Researcher: The target is a WYL domain-containing protein from Actinomycetes, possibly just one domain of it. Its sequence is: MSCVEPTGDPVHRPEGFDLAESWREIADEVDRRRTPLEIQAICVPHGIGLLRMGLGDRLEVGGSTADGRIEVVIRGYNEHTLAGELAGLIEWLEVTGPPGVRDHLASIGNALVERYG

The starting binder is an antibody Fv with these chains: VH: DVQLQESGPSLVKPSQTLSLTCSVTGDSITSGRWSWIRKFPGNRLEYMGYVNSSGKTYYNPSLKSRISITRDTSKNQYYLDLNSVTTEDTATYYCANLYYGYWGQGTLVTVSA VL: DIVLTQSPATLSVTPGNSVSLSCRASQSVETSLHWYQQKSHESPRLLIKYASTRESGIPSRFSGSGSGTDFTLSINSVETEDFGMYFCQQNYRGEYTFGGGTKLEIK

Here is the predicted structure of the unmutated complex.
Amino acid sequence: MSCVEPTGDPVHRPEGFDLAESWREIADEVDRRRTPLEIQAICVPHGIGLLRMGLGDRLEVGGSTADGRIEVVIRGYNEHTLAGELAGLIEWLEVTGPPGVRDHLASIGNALVERYG
Amino acid sequence: DVQLQESGPSLVKPSQTLSLTCSVTGDSITSGRWSWIRKFPGNRLEYMGYVNSSGKTYYNPSLKSRISITRDTSKNQYYLDLNSVTTEDTATYYCANLYYGYWGQGTLVTVSA
Amino acid sequence: DIVLTQSPATLSVTPGNSVSLSCRASQSVETSLHWYQQKSHESPRLLIKYASTRESGIPSRFSGSGSGTDFTLSINSVETEDFGMYFCQQNYRGEYTFGGGTKLEIK
Repeated sequence: MSCVEPTGDPVHRPEGFDLAESWREIADEVDRRRTPLEIQAICVPHGIGLLRMGLGDRLEVGGSTADGRIEVVIRGYNEHTLAGELAGLIEWLEVTGPPGVRDHLASIGNALVERYG
Repeated sequence: DVQLQESGPSLVKPSQTLSLTCSVTGDSITSGRWSWIRKFPGNRLEYMGYVNSSGKTYYNPSLKSRISITRDTSKNQYYLDLNSVTTEDTATYYCANLYYGYWGQGTLVTVSA
Repeated sequence: DIVLTQSPATLSVTPGNSVSLSCRASQSVETSLHWYQQKSHESPRLLIKYASTRESGIPSRFSGSGSGTDFTLSINSVETEDFGMYFCQQNYRGEYTFGGGTKLEIK
């Protein structure tokens, strides 16, 4: 029975390079380009999980307000499409800026009342 | 009430690393986006970068080879390291959370021989 | 990078009069443009977010307008406490840039 000694040299990599970090940076840049708009809102605490489920990494959770709600930042494509995404979440979420997102939400609400009220 | 306070050396020699600490009270740095900004002589502001709630960082491309922003959530602190400084890095350095308008008072760092 | 150009560099005004400060972006930031005030020996203070939304506690004499590339901060009936530096700032695509500032000083 022969004894075979492994002779594999470790793969040489340039010192200081981190491939996983480089890919994360590229992915983050792509996300910012696809969702360039950042809006501000406040969310009741029990709604954060629902927001995360629907928004994923586009949701950044901030600190508490005086009334116990939670400040959040939400990324989206533009004011119109983001308002459409948020319309189903308004029970838990109040948009505090920009005004254009709030205006689109109000328009959606008026249309819903007209069609189904 | 949220307060941010910068600390670190006021004088750094060229080629050294500028290291600053931001201590945050009244809010947790595990939430939100925590930034470093500097103001040069002549009142020009430069956004340097952030660390966010998931620990991801963003760096201004002009600084990317020299900057590192890290945090210690157990101390509720985040940090700026700026390598290989020159006299052009002399500025007042601020930590901030720009979404909510929170700023530290600023610390002047002078880079000179 | 999105460059923000503020004009004028200095604006001299007598208290009681009204002024407008300009901020122009090199490319559209939609309404992701914010205004800060910095008085001597103080940190910047957020005045207006998203071009036109006044922060809580900011006097109603401050107002903002504009979208896209051209933005204005208006101060009706300037008071002595309003003198200082004013900066615009944008965060479109998660990138933060500041304008060069306008110094508001007593005439």

What is the site like?

Modeller: It is a set of glutamate-rich strands flanked by helices and proline-bearing loops. In the starting design, VH Arg33 forms salt bridges with the target's Glu38 and Glu60, and VH Lys56 with its Asp28. VL Tyr50 lies against the target's Glu38, Ile39, Gln40, Gly97 and Pro98.

Numbering runs sequentially along each chain, without an antibody scheme, and binder residues carry the label VH or VL. Every structure and binding effect here comes from computation rather than measurement.

Researcher: What does arginine in place of VL Glu30, in CDR-L1, do?

Modeller: This mutant is expected to be a much weaker binder than the starting design. The glutamate has no steady contact with the target, yet with arginine the complex cannot be modelled reliably. The contacts leave the cost of this charge reversal unexplained.

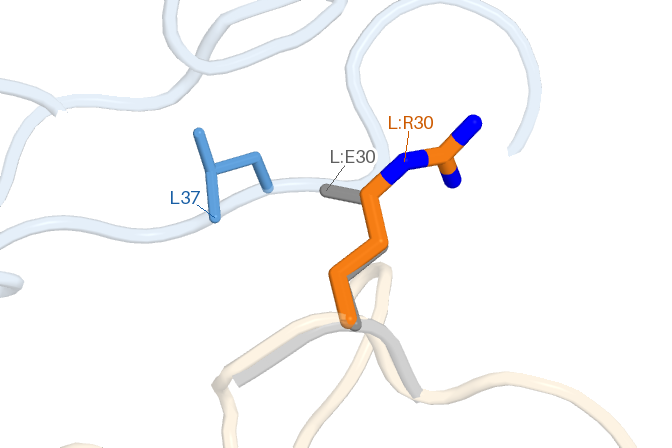
Arginine in place of VL Glu30, laid onto the earlier pose near the target's Leu37, with the old side chain gray, the new one orange and target residues blue. Dashes in these pictures mark polar contacts in a single prediction; the text follows the consensus of the predictions, so the two can differ.

Researcher: And asparagine in place of VH Tyr58, in CDR-H2?

Modeller: The calculation strongly disfavors it. The tyrosine rests against the target's Arg32, and the mutant has no dependable pose, so there are no new contacts to compare. Whether losing the ring itself is responsible is uncertain. The starting design remains the running best.

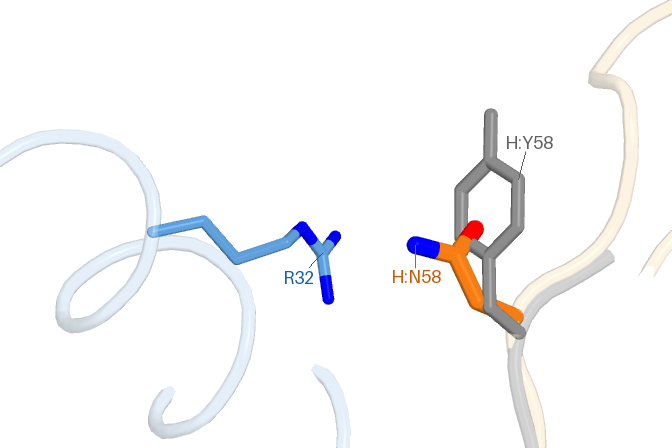
Asparagine in place of VH Tyr58, laid onto the earlier pose beside the target's Arg32.

Researcher: What about phenylalanine in place of VH Tyr99, in CDR-H3?

Modeller: It is predicted to be harmless, with no real gain, and is not kept. Both rings lie against the target's Val73. Phenylalanine also meets the target's Gln40, with a hydrogen bond from its own backbone. The hydroxyl seems dispensable, as one might expect beside a nonpolar valine.

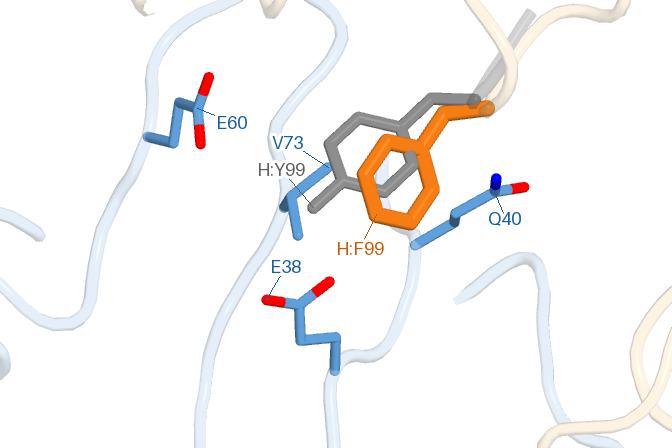
Phenylalanine in place of VH Tyr99, with the target's Glu38, Gln40, Glu60 and Val73.

Researcher: Suppose we combine methionine in place of VH Tyr99 with tyrosine in place of VL Ser32, in CDR-L1?

Modeller: That mutant is expected to be a stronger binder and becomes the running best. Methionine keeps the contact with the target's Val73, and its backbone hydrogen-bonds to Gln40. The serine only grazes the target's Leu37, whereas tyrosine reaches Leu37, Glu79 and Pro98 and hydrogen-bonds to Glu79. The pose shifts, and VL Tyr50 replaces VL Lys49 in bonding to the target's Gln40. The larger ring plausibly fills unused space, but the two mutations share the credit.

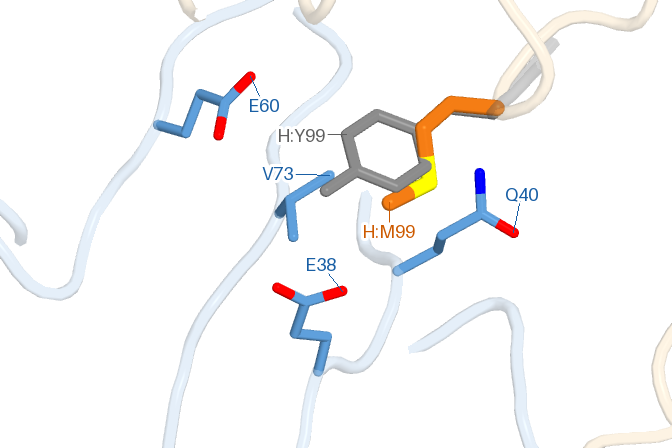
Methionine in place of VH Tyr99, with the target's Glu38, Gln40, Glu60 and Val73.

Researcher: How does aspartate in place of VL Thr31, also in CDR-L1, fare?

Modeller: The calculation favors it, and it joins the running best. By now the threonine only brushes the target's Glu79, Pro98 and Pro99. Aspartate sits against Pro98 and hydrogen-bonds to the backbone of Gly100. That glycine is at the start of a helix, where exposed amide groups probably suit a carboxylate. As the pose adjusts, VL Tyr32 trades the target's Glu79 for a bond to the Glu38 backbone, VL Tyr50 reaches the target's Pro99, and VH Met99 loses its backbone hydrogen bond.

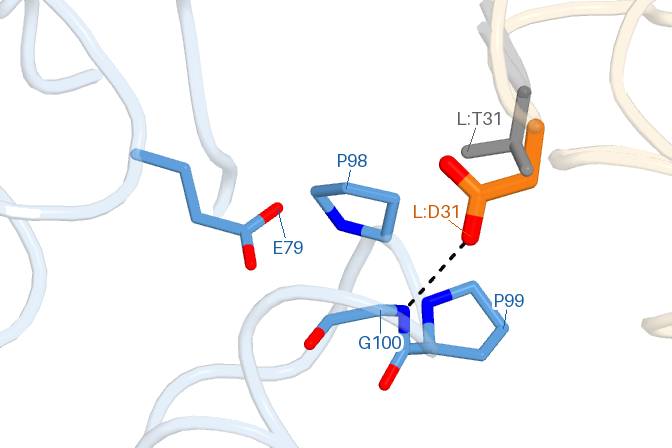
Aspartate in place of VL Thr31, with the target's Glu79, Pro98, Pro99 and Gly100.

Researcher: What happens with aspartate in place of VH Tyr58?

Modeller: The predicted effect is neutral, so the running best stands. The tyrosine leans on the target's Arg32, while aspartate hardly reaches it and forms no salt bridge despite the opposite charge. The ring appears dispensable in this background.

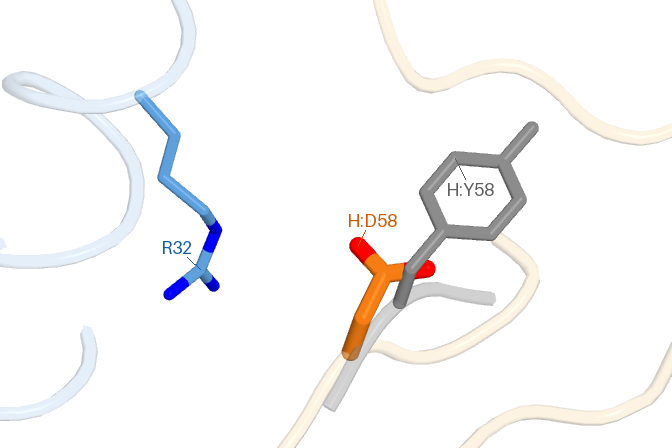
Aspartate in place of VH Tyr58, beside the target's Arg32.

Researcher: And valine in place of VH Gly32, in CDR-H1, with leucine in place of VL Arg93, in CDR-L3?

Modeller: The pair is predicted to be harmful and is dropped. The glycine skims the target's Glu60, Val61 and Gly62, and valine settles against Gly62. Leucine keeps the arginine's contact with the target's Pro36 and adds Leu37, but cannot make its hydrogen bond to the Tyr77 backbone. That loss may outweigh the added packing, though neither mutation is isolated.

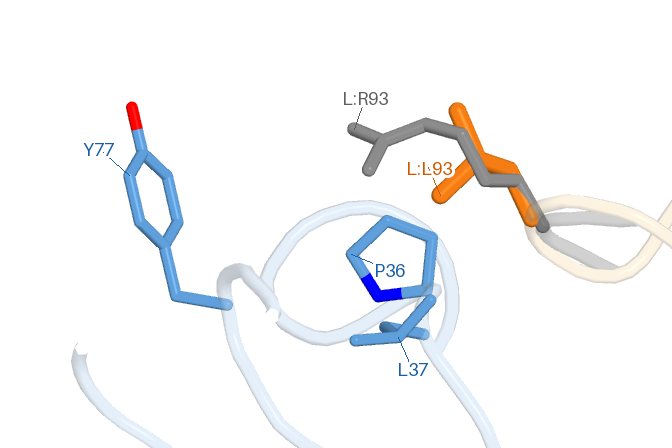
Leucine in place of VL Arg93, with the target's Pro36, Leu37 and Tyr77.

Researcher: What of asparagine in place of VH Tyr59, lysine in place of VH Tyr100 and phenylalanine in place of VL Tyr50, in CDR-H2, H3 and L2 respectively?

Modeller: Together they are predicted to be harmless, but bring no advance and are not kept. VH position 59 loses a faint contact with the target's Glu25. Lysine scarcely meets the target's Glu71, against which VH Tyr100 packs. Phenylalanine gives up a hydrogen bond to the target's Gln40 but still covers Gln40, Gly97, Pro98 and Pro99. The ring probably matters more than its hydroxyl there, although opposing effects could cancel.

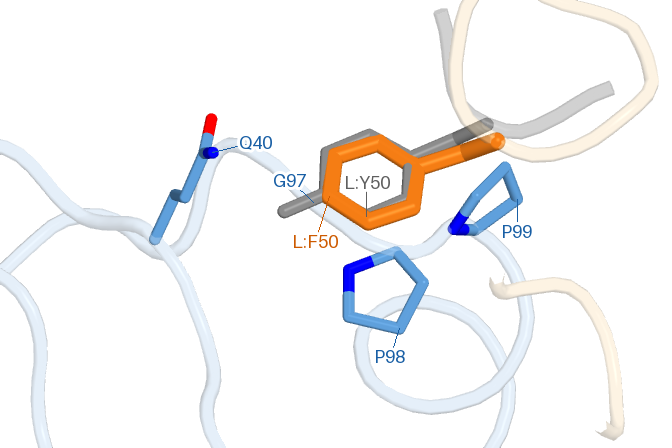
Phenylalanine in place of VL Tyr50, with the target's Gln40, Gly97, Pro98 and Pro99.

Researcher: What if we put glutamate in place of VH Gly32, and asparagine in place of both VH Tyr58 and VH Tyr59?

Modeller: This mutant is favored by the calculation and takes over as the running best. Glutamate only brushes the target's Gly63, VH Asn58 keeps the contact with its Arg32, and VH Asn59 has no steady partner. The pose shifts, and VH Ser31 exchanges packing on the target's Gly62 for a backbone-to-backbone hydrogen bond with Gly63. That loop placement may be the benefit, but no single mutation can claim it. Asparagine at VH 58 is strongly disfavored in the starting design, so its effect seems to depend on context.

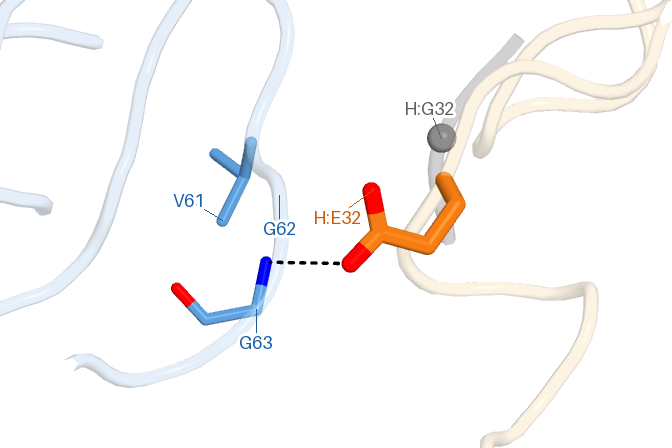
Glutamate in place of VH Gly32, with the target's Val61, Gly62 and Gly63.

Researcher: How about valine in place of VL Tyr96, in CDR-L3?

Modeller: A much weaker binder is expected, and the running best is unchanged. The tyrosine has only a glancing contact with the target's Glu38, and valine has no steady one. Yet the pose moves, bringing VL Asp31 near the like charge of the target's Glu79. This position usually lies where VH and VL meet, so the ring may support the binding surface.

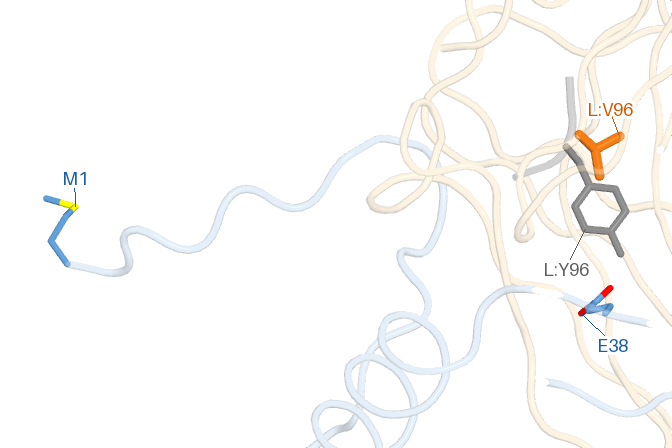
Valine in place of VL Tyr96, with the target's Met1 and Glu38.

Researcher: And glycine in place of VH Tyr50, in CDR-H2?

Modeller: It is predicted to be very harmful and is set aside. The tyrosine lightly touches the target's Arg32 and Glu38, and without it no reliable pose emerges. Such slight contacts hardly explain the loss. Glycine may leave a cavity and loosen the neighbouring loops.

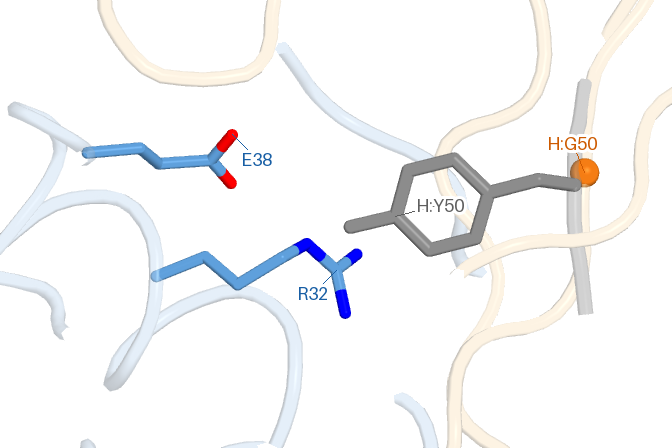
Glycine in place of VH Tyr50, laid onto the earlier pose near the target's Arg32 and Glu38.

Researcher: What comes of glutamine in place of VH Met99, phenylalanine in place of VL Asp31 and, in CDR-L2, tyrosine in place of VL Thr53?

Modeller: The combination is heavily disfavored by the calculation and is not kept. In the running best, the methionine lies against the target's Gln40 and Val73, the aspartate bonds to its Gly100 backbone, and the threonine grazes its Pro99. The mutant has no trustworthy pose. Glutamine is more polar, phenylalanine cannot make the aspartate's bond, and the added rings might crowd the prolines, but these possibilities cannot be separated.

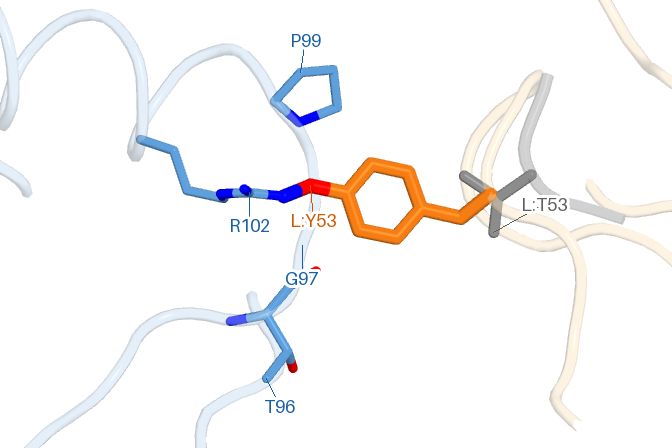
Tyrosine in place of VL Thr53, with the target's Thr96, Gly97, Pro99 and Arg102.

Researcher: And isoleucine in place of VH Glu32, glutamate in place of VL Asp31 and aspartate in place of VL Tyr96?

Modeller: This mutant is expected to be a weaker binder, so the running best holds. Isoleucine reaches much more than the glutamate does, packing on the target's Glu60, Val61, Gly62, Val72 and Val73 and pairing backbones with Val61. VL Glu31 keeps the bond to the target's Gly100, while VL Asp96 loses the light touch on its Glu38. The pose shifts, and VH Ser31 and VH Ser53 lose their bonds to the target's Gly63 and Val61 backbones. Given the valine result, removing VL Tyr96 is a plausible cause.

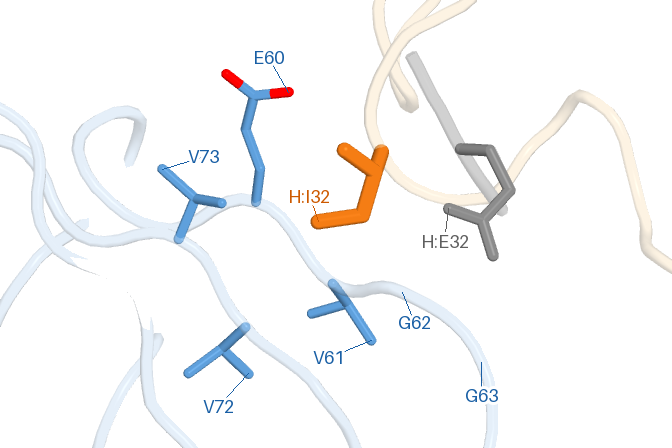
Isoleucine in place of VH Glu32, with the target's Glu60, Val61, Gly62, Gly63, Val72 and Val73.

Researcher: What does serine in place of VL Gly94, in CDR-L3, do?

Modeller: The calculation disfavors it, and it is left out. The glycine merely skims the target's Pro36, whereas serine hydrogen-bonds to the Pro36 backbone and to Glu38, with a shift in pose. Those new bonds don't explain the outcome. The loop may need a conformation that glycine adopts more easily.

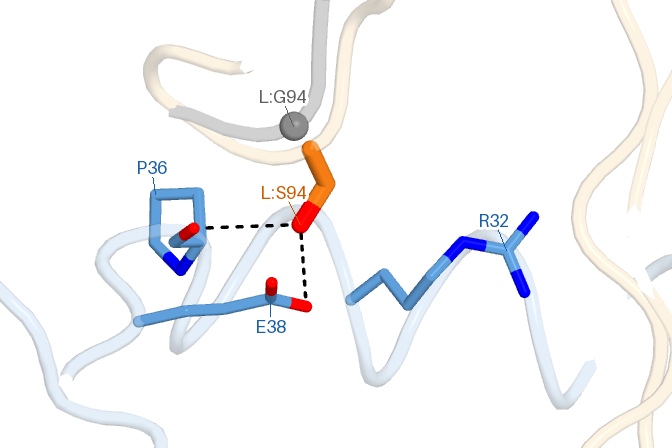
Serine in place of VL Gly94, with the target's Arg32, Pro36 and Glu38.

Researcher: What about restoring tyrosine in place of VH Asn58, threonine in place of VL Asp31 and serine in place of VL Tyr32?

Modeller: That is predicted to be very harmful. VH position 58 packs on the target's Arg32 either way. Threonine bonds to the target's Glu79 instead of Gly100, and serine retains just a trace of contact with Leu37, losing the ring's hold on Glu38 and Pro98. In the shifted pose, VH Lys56 loses its salt bridge to the target's Asp57, and VL Arg93 approaches the like charge of the target's Arg33. The CDR-L1 pair probably accounts for much of the loss, though all three change together.

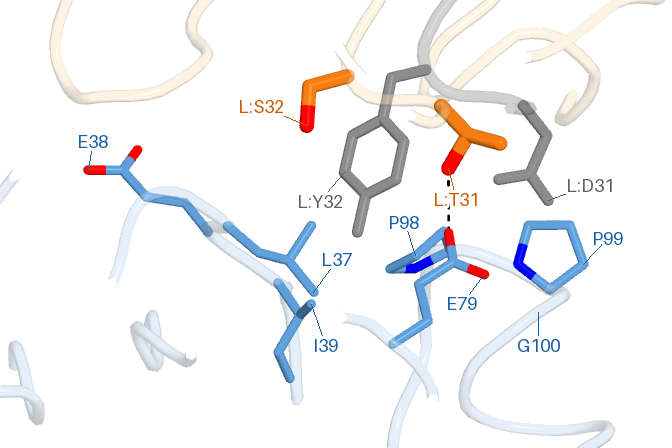
Serine in place of VL Tyr32 and threonine in place of VL Asp31, with the target's Leu37, Glu38, Ile39, Glu79, Pro98, Pro99 and Gly100.

Researcher: Which design is best overall?

Modeller: The one carrying VH Glu32, Asn58, Asn59 and Met99 with VL Asp31 and Tyr32. Its interface is modelled with confidence, and it is expected to be a much stronger binder than the starting design. Its sequences are: VH: DVQLQESGPSLVKPSQTLSLTCSVTGDSITSERWSWIRKFPGNRLEYMGYVNSSGKTNNNPSLKSRISITRDTSKNQYYLDLNSVTTEDTATYYCANLMYGYWGQGTLVTVSA VL: DIVLTQSPATLSVTPGNSVSLSCRASQSVEDYLHWYQQKSHESPRLLIKYASTRESGIPSRFSGSGSGTDFTLSINSVETEDFGMYFCQQNYRGEYTFGGGTKLEIK

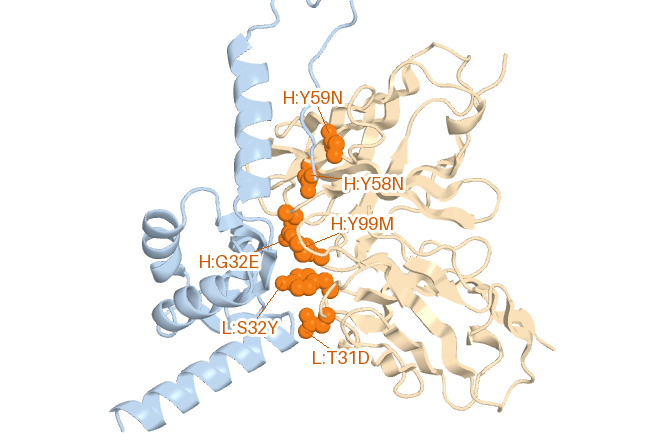
The whole final complex, with the target pale blue, the binder pale orange and side chains that differ from the start as orange spheres.

Researcher: So what does this target want from a binder?

Modeller: The predictions favor a small carboxylate at VL 31 for the helix starting near the target's Gly100, with aromatic rings at VL 32 and VL 50 covering its Leu37, Glu38, Gln40 and Pro98. The best model also has a nonpolar side chain at VH 99 against the target's Val73, VH Arg33 and Lys56 pairing with its acidic residues, and VH Ser31, VH Ser53 and VL Arg93 bonding to its backbone. VH 58 can do without a ring in some backgrounds.

They argue against shrinking VH Tyr50 or VL Tyr96, putting arginine at VL 30, or giving VL Gly94 a side chain. Those residues make little direct contact, yet changing them is predicted to weaken binding, sometimes even when new hydrogen bonds appear.